Antibody mutations against a Paracoccus STAS domain-containing protein

The target is a STAS domain-containing protein from Paracoccus: MHALPLPETFDRKAVSAFARTLLDHRGADAVLDASGVARMGTLAVELLIAARKQWQADGKTLSIRDASDPFLTTIQAVGASVQLLQTGGPA

The starting antibody Fv, numbered sequentially along each chain: VH: QVQLVQSGAEVKKPGASVKVSCKASGYTFTDSDIHWVRQAPGQGLEWMGRIYVKIDKIKYAPRLQDRVTMTRDTSTSTVYMELSSLRSEDTAVYYCARDLVTHPYGMDVWGQGTTVTVSS VL: DVVMTQSPLSLPVTLGQPASISCKSSQSLDHMLVTDNLNWFQQRPGQSPRRLIYKVSDRDSGVPDRFSGSGSGTDFTLKISRVEAEDVGVYYCMQSLIIPRTFGQGTRLEIK

Folding the sequences together gives this model.
Amino acid sequence: MHALPLPETFDRKAVSAFARTLLDHRGADAVLDASGVARMGTLAVELLIAARKQWQADGKTLSIRDASDPFLTTIQAVGASVQLLQTGGPA
Amino acid sequence: QVQLVQSGAEVKKPGASVKVSCKASGYTFTDSDIHWVRQAPGQGLEWMGRIYVKIDKIKYAPRLQDRVTMTRDTSTSTVYMELSSLRSEDTAVYYCARDLVTHPYGMDVWGQGTTVTVSS
Amino acid sequence: DVVMTQSPLSLPVTLGQPASISCKSSQSLDHMLVTDNLNWFQQRPGQSPRRLIYKVSDRDSGVPDRFSGSGSGTDFTLKISRVEAEDVGVYYCMQSLIIPRTFGQGTRLEIK
């Protein structure tokens, strides 16, 4: 399976389950379909950031496409705050 | 060679339905999703929806979702788009287009188009 | 829906001269985790659309290097450095950020 739909309700429980799904797909390029997301929190965004970094370290591409409005709203809100919430220095 | 070959032209009356096929060859069919795009005479392009072939998951354009159905048959490497309750404004060329899941940025391979004419 | 606005809608060009087509989106196409969602297509008379550019600036296989894409945010541009007769057709931008995917109205390129 190469295209992975994001959960409609991307809450803490769904984040844990999706993290396991992502681990099962490591080692190959992957595409995440964001069109079905109705609700998501910042923990979901943190998972996606971590996954992007891991795919990059693996030499593979993780792409996100066809976002829903709720997905983009959350990404925009978290994007504005990510610099303020980092605990480490710039890499 | 990668190809998308569509079914032939259709002439329909208002209120009827039309089902257009799109047969893929030259690649692993389940590694793609298929988009449908239409173009009314002298007009631009309108995205109608997409089907993820492997998982049979579909997203329709909201404007059309009540009238369009997309299906696929992996045994024949074919996707179908059915549009019901046809109106004269549905007269258009209907295209299928491939989007590889590993390269998902734009519809890289297009079918030849299927002309659907809706006239009374 | 994201509205994609192209200008000009009609573009007469002398052979060998440059051409430039603008595409503007009603909202930014650049976000954290989600970038590179602008594509360009060419439709020659009587043919299916053909992808020219994906990821804002990446040329598709077999596309001449006289075609280039650029831009970010809401403002994107397709340039043809030297127009040739075979470039006649209609050019569309398309955003792939948000469902439904949406196209610009098209720019008709003609040789004058």
């Amino acid at each position: 399976m190469h295209a992975l739909p994001l959960p409609e309700t991307f809450d803490r429980k769904a984040v844990s389950a999706f993290a396991r799904t992502l681990l099962d797909h490591r080692g190959a390029d992957a595409v995440l379909d964001a069109s079905g997301v109705a609700r998501m929190g910042t923990l979901a965004v943190e998972l996606l950031i971590a996954a992007r970094k891991q795919w990059q370290a693996d030499g593979k591409t993780l792409s996100i496409r066809d976002a829903s409005d709720p997905f983009l709203t959350t990404i925009q809100a978290v994007g504005a705050s990510v610099q303020l919430l980092q605990t480490g220095g710039p890499a | 060679q990668v190809q998308l070959v569509q079914s032939g032209a259709e002439v329909k009356k208002p209120g009827a339905s039309v089902k257009v096929s799109c047969k893929a060859s030259g690649y692993t069919f389940t590694d793609s999703d298929i988009h449908w795009v239409r173009q009314a005479p002298g007009q631009g392009l309108e995205w109608m929806g997409r089907i993820y072939v492997k998982i049979d998951k579909i997203k329709y354009a909201p404007r059309l979702q009540d009238r369009v159905t997309m299906t696929r048959d992996t045994s024949t490497s074919t996707v179908y788009m059915e549009l019901s309750s046809l109106r004269s404004e549905d007269t258009a060329v209907y295209y299928c287009a491939r989007d590889l899941v590993t390269h998902p940025y734009g519809m890289d391979v297009w079918g030849q188009g299927t002309t659907v004419t809706v006239s009374s | 829906d994201v509205v994609m606005t192209q200008s000009p809608l009609s573009l007469p060009v002398t052979l060998g001269q440059p051409a430039s087509i603008s595409c503007k989106s009603s909202q930014s196409l650049d976000h954290m985790l989600v970038t590179d969602n602008l594509n360009w297509f060419q439709q020659r008379p009587g043919q299916s659309p053909r992808r020219l550019i994906y990821k804002v600036s990446d040329r598709d296989s077999g596309v001449p290097d006289r075609f280039s894409g650029s831009g970010s945010g809401t403002d994107f541009t397709l340039k043809i450095s030297r127009v040739e007769a075979e470039d006649v057709g209609v050019y569309y931008c398309m955003q792939s950020l948000i469902i439904p995917r949406t196209f610009g109205q098209g720019t008709r390129l003609e040789i004058k």

Every structure and outcome here is a computed prediction, with no binding measured.

The first step changes light Leu33 to Tyr in CDR-L1. The leucine rests against the target's helical Leu48, Ile49 and Arg52, and its backbone hydrogen-bonds to that arginine. The short version: likely worse binding than the starting design, which remains the parent, the best design so far. The tyrosine has no reliable placement, so poor fit of its larger, more polar side chain is only a possible reason.

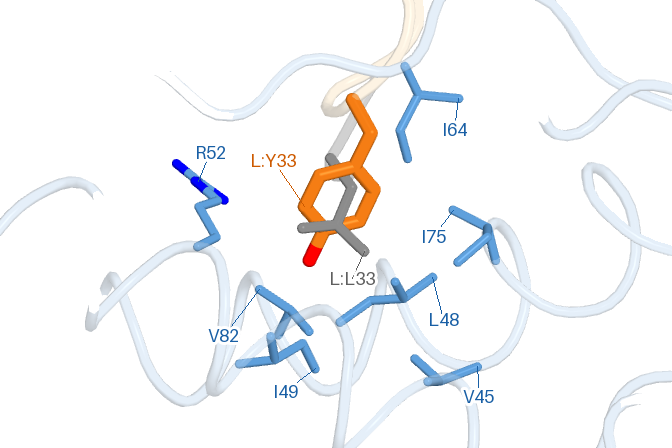
Light Leu33 (gray) to Tyr (orange), with target residues including Leu48, Ile49 and Arg52 in blue. The close-ups each come from a single predicted structure, whose polar contacts are dashed; the description keeps to bonds found in a majority of the models.

Next, light Gln27, which only grazes target Leu72, goes to Tyr. Once the mutation is in place, the antibody is predicted to bind about as before, and the parent stays. The tyrosine lies against target Leu72 and hydrogen-bonds to target Gln76, but heavy-chain contacts with target Ala3 and Pro5 disappear, so gains and losses may cancel.

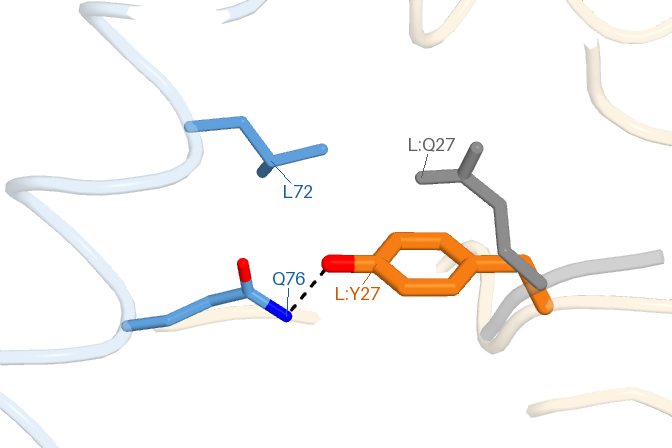
Light Gln27 to Tyr, with target Leu72 and Gln76.

Step three pairs heavy Asp99 to Glu with light Ile98 to Gln. The aspartate forms a salt bridge with target Arg65, and the isoleucine touches target Leu72. Following these mutations, the target is expected to be bound far better, and both pass into the new parent. Heavy Glu99 makes no lasting target contact, while light Gln98 keeps the packing and adds hydrogen bonds to target Asp69 and the backbone of target Ala67. An amide plausibly suits this partly polar site, but the step cannot divide the credit between the mutations.

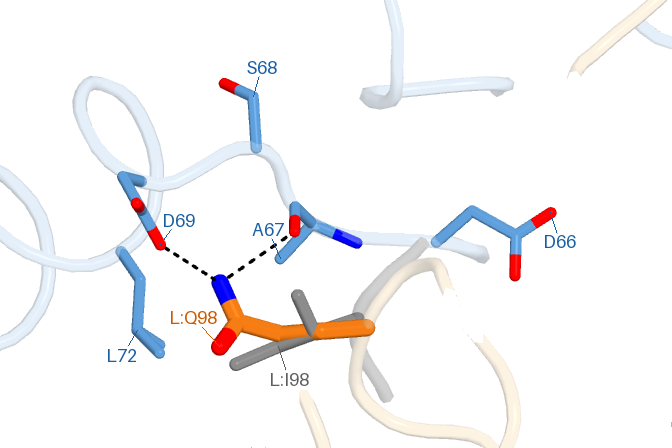
Light Ile98 to Gln, with target Ala67, Asp69 and Leu72.

Step four changes light Leu33, still against target Leu48, Ile49 and Arg52, to Trp. In short, binding is likely far worse, and leucine stays. The tryptophan cannot be placed with confidence, but together with the tyrosine result it suggests that this site has little room for an aromatic ring.

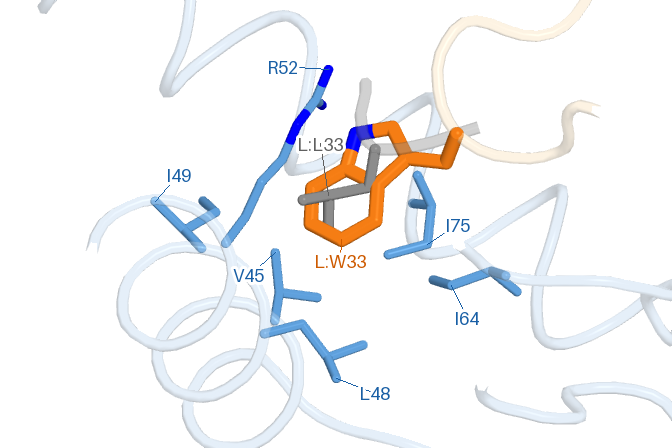
Light Leu33 to Trp, with target Leu48, Ile49, Arg52 and Ile64.

Step five changes heavy Tyr52 to Arg in CDR-H2. The tyrosine touches target His2 and Ala3 and hydrogen-bonds to the latter's backbone. With arginine in place, the antibody is predicted to bind more tightly, and this variant becomes the parent. Heavy Arg52 takes over from heavy Arg50 in a salt bridge with target Asp33, while heavy Pro104 and the backbones of light Thr35 and Asp36 gain contacts with target Arg65. The benefit may come from the new charge pairing, these surrounding adjustments, or both.

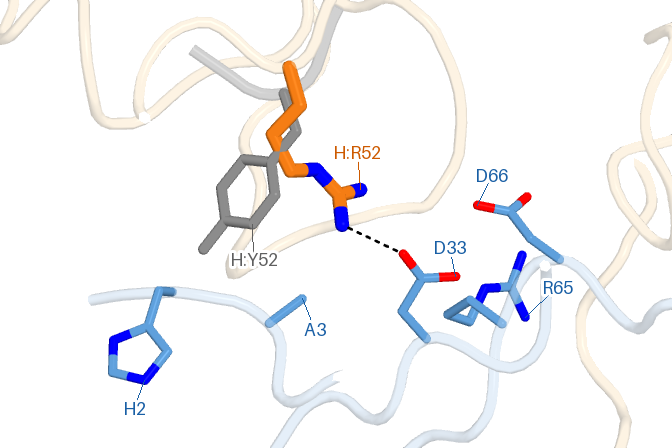
Heavy Tyr52 to Arg, with target His2, Ala3, Asp33 and Arg65.

In step six, light Asn37, which hydrogen-bonds to target Arg65, goes to Arg. Following this mutation, the target is expected to be bound far worse than by the parent, so asparagine stays. The new side chain's position is uncertain, but a long, positively charged group beside the target's arginine could bring both crowding and repulsion.

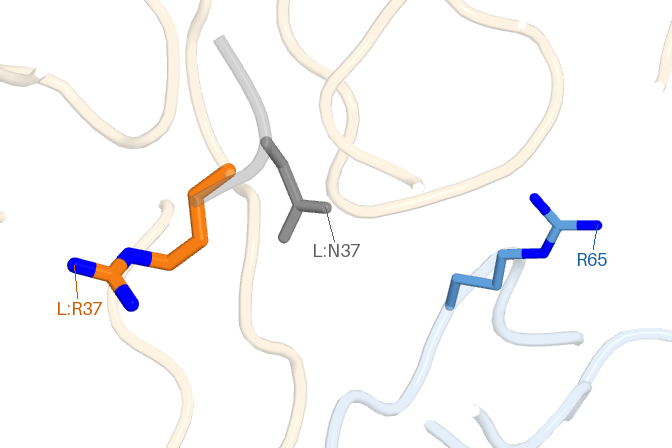
Light Asn37 to Arg, with target Arg65.

Step seven changes heavy Lys54 to Trp, where the lysine only brushes target Met1 and His2. The short version is likely worse binding, and the parent is retained. The tryptophan settles against target His2, and the contacts do not explain the decline.

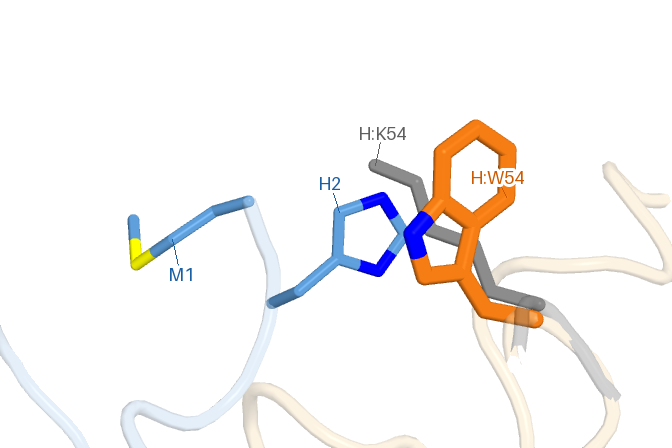
Heavy Lys54 to Trp, with target Met1 and His2.

Step eight changes heavy Tyr105 to Lys in CDR-H3. The tyrosine hydrogen-bonds to target Ser63 and lies against target Arg65. Once lysine replaces it, the antibody is predicted to bind far more loosely, and the mutation is dropped. The lysine finds no stable partner on the target, and the backbones of heavy Pro104 and light Thr35 lose their hydrogen bonds to target Arg65. The ring probably helps position that arginine, a job for which a flexible side chain of like charge is poorly suited.

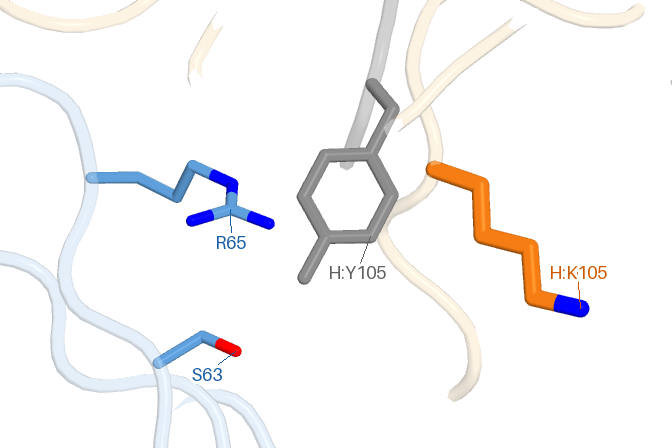
Heavy Tyr105 to Lys, with target Ser63 and Arg65.

Step nine combines heavy Asp31 to Thr with light Leu97 to Ile. The aspartate scarcely reaches target Met1; the leucine touches target Leu72 and shares a backbone hydrogen bond with target Ala67. After these mutations, the target is expected to be bound far worse, and neither is kept. The threonine has no persistent target contact, and the isoleucine keeps the backbone bond but loses the packing. Heavy Tyr105 also lets go of target Ser63 and Arg65. Isoleucine's branching near the backbone may fit poorly, though either mutation could be responsible.

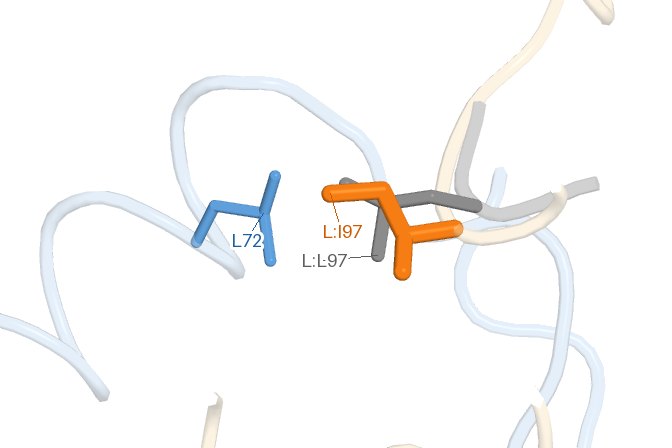
Light Leu97 to Ile, with target Leu72.

In step ten, light Met32, which touches target Val78, goes to Leu. In brief, binding is likely about unchanged, and methionine stays. Leucine keeps that contact and also reaches target Ile49, suggesting that this hydrophobic surface accepts either of these similarly sized side chains.

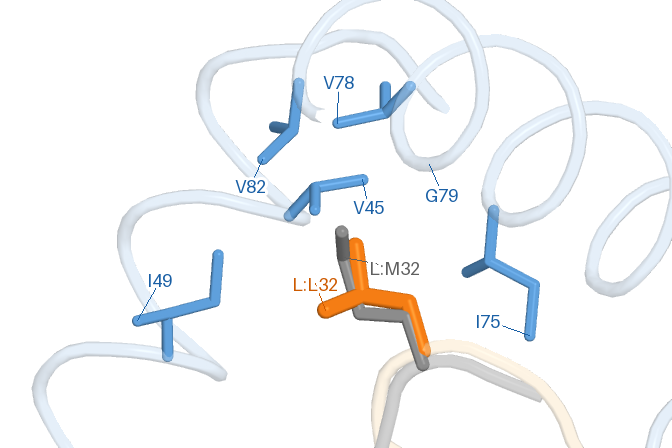
Light Met32 to Leu, with target Ile49, Val78 and their neighbors.

Step eleven changes light Leu33 to Val. In this parent, leucine contacts target Leu48, Ile49, Arg52 and Ile64. With valine there, the antibody is predicted to bind far more loosely, so the parent stands. Valine preserves the backbone bond and much of the packing but no longer reaches target Leu48, and heavy Tyr105 and light Thr35 lose contacts with target Arg65. Since a smaller residue and the larger aromatics all fare worse, the site appears to select leucine's particular length and shape.

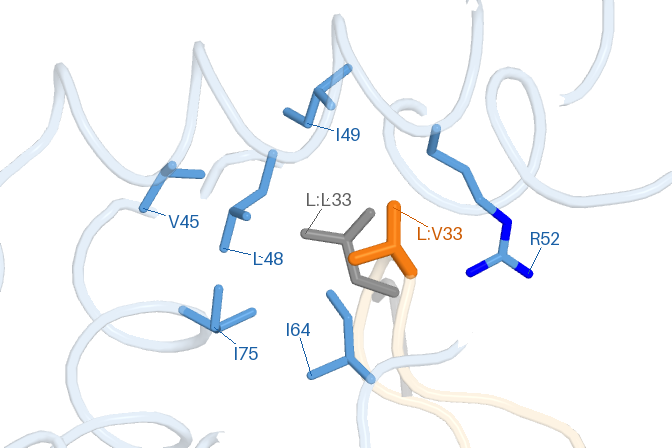
Light Leu33 to Val, with target Leu48, Ile49, Arg52 and Ile64.

Step twelve changes light Gln98 to Asp. The glutamine hydrogen-bonds to the target's Asp69 and Ala67 backbone and touches its Leu72. Following the mutation, the target is expected to be bound far worse, and glutamine remains. Aspartate has no well-defined position in the model. Its side chain is shorter, cannot donate hydrogen bonds when charged, and may repel target Asp69, any of which could contribute.

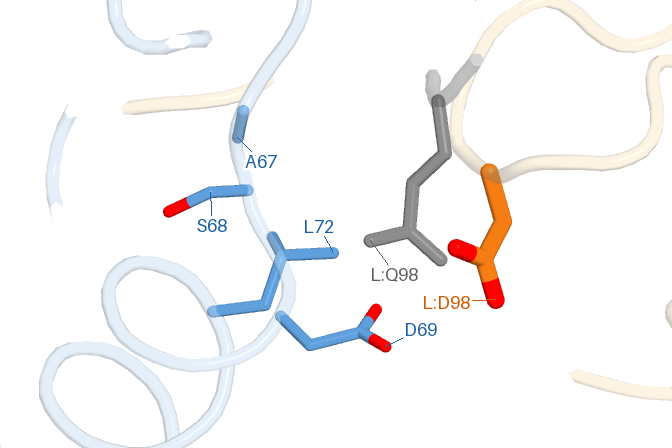
Light Gln98 to Asp, with target Ala67, Asp69 and Leu72.

Step thirteen changes heavy Thr102 to Met, where the threonine makes only glancing contact with target Met1 and Val31. The short version: likely better binding, and the mutation joins the parent. Methionine spreads across target Met1, His2, Asp29, Ala30 and Val31. Its long, flexible, nonpolar side chain probably covers a loop-and-strand surface that threonine is too short to use.

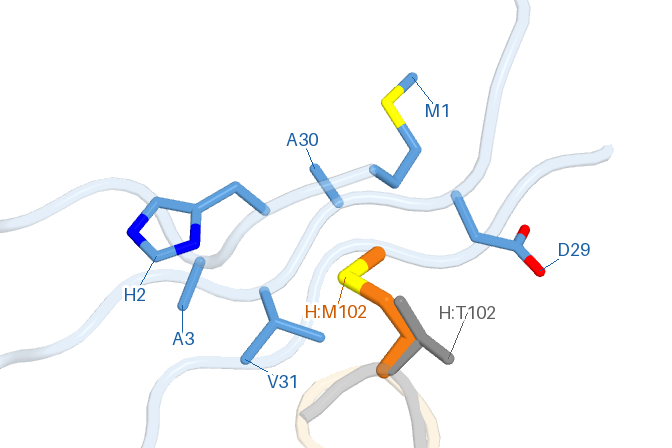
Heavy Thr102 to Met, with target Met1, His2, Asp29, Ala30 and Val31.

Step fourteen changes light Asn37, still hydrogen-bonded to target Arg65, to Tyr. Once tyrosine is in place, the antibody is predicted to bind much as before, and the parent keeps asparagine. The tyrosine bonds to the backbone of target Ile64 instead. Target Arg65 loses contacts with heavy Pro104 and Tyr105 but gains a salt bridge with heavy Asp33, perhaps an even trade. Tolerance of this ring suggests that size alone does not explain the earlier result with arginine.

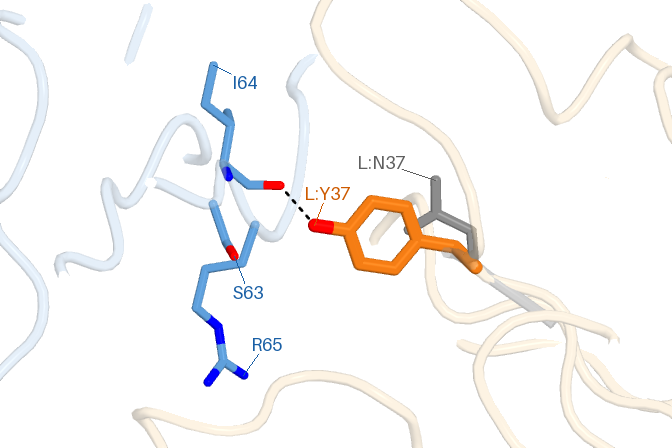
Light Asn37 to Tyr, with target Ser63, Ile64 and Arg65.

Step fifteen changes light Arg101, which forms a salt bridge with target Asp66, to Tyr. Following this mutation, the target is expected to be bound worse than by the parent, and arginine stays. Tyrosine touches and hydrogen-bonds to the same aspartate, but a neutral hydroxyl probably cannot replace the charge pairing. The salt bridge from heavy Arg52 to target Asp33 also disappears, as do the backbone bonds from light Thr35 and Asp36 to target Arg65.

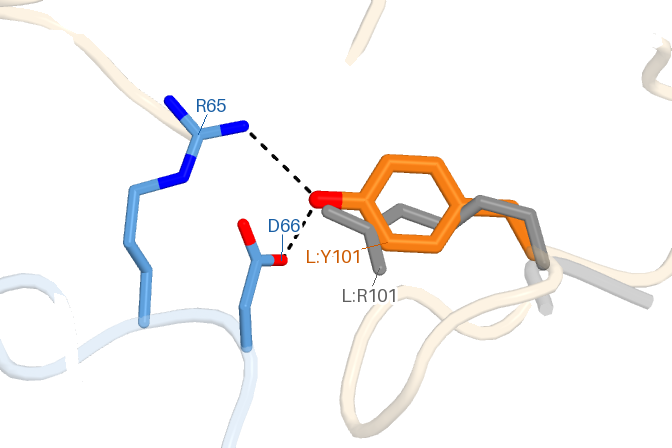
Light Arg101 to Tyr, with target Arg65 and Asp66.

The best design in the series carries heavy Tyr52 to Arg, heavy Asp99 to Glu, heavy Thr102 to Met and light Ile98 to Gln. Its interface is confidently modeled, and it is predicted to bind far better than the start.

Its sequence is: VH: QVQLVQSGAEVKKPGASVKVSCKASGYTFTDSDIHWVRQAPGQGLEWMGRIRVKIDKIKYAPRLQDRVTMTRDTSTSTVYMELSSLRSEDTAVYYCARELVMHPYGMDVWGQGTTVTVSS VL: DVVMTQSPLSLPVTLGQPASISCKSSQSLDHMLVTDNLNWFQQRPGQSPRRLIYKVSDRDSGVPDRFSGSGSGTDFTLKISRVEAEDVGVYYCMQSLQIPRTFGQGTRLEIK

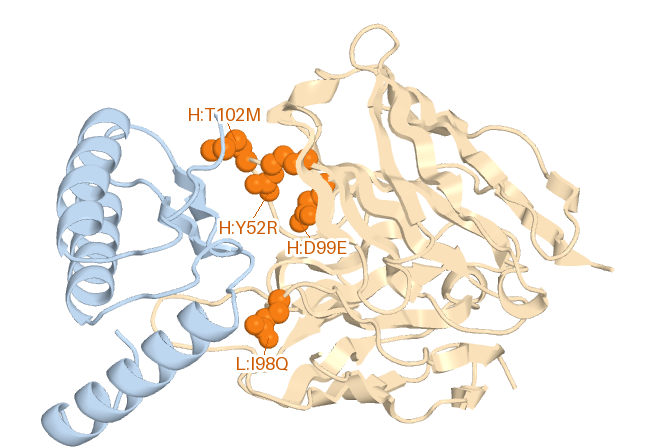
The final complex, with the target in pale blue, the antibody in pale orange and side chains that differ from the start as orange spheres.

Against the target's helices, the predictions favor nonpolar side chains of matching shape: leucine at light 33, and methionine or leucine at light 32. Near target Asp69 and Leu72 they favor neutral, hydrogen-bonding glutamine at light 98, beside light Leu97, although the evidence for that leucine comes from a paired mutation. At heavy 102, they favor a long nonpolar side chain that reaches the target's N-terminus and Val31.

Across the charged surface, the predictions favor arginine at heavy 52 and light 101, opposite target Asp33 and Asp66 respectively. Around target Arg65, they favor heavy Tyr105, backbone hydrogen bonds from nearby loops, and neutral asparagine or tyrosine at light 37. They argue against positive charge at heavy 105 or light 37, aspartate at light 98, tryptophan at heavy 54, and either a large aromatic or the shorter valine at light 33.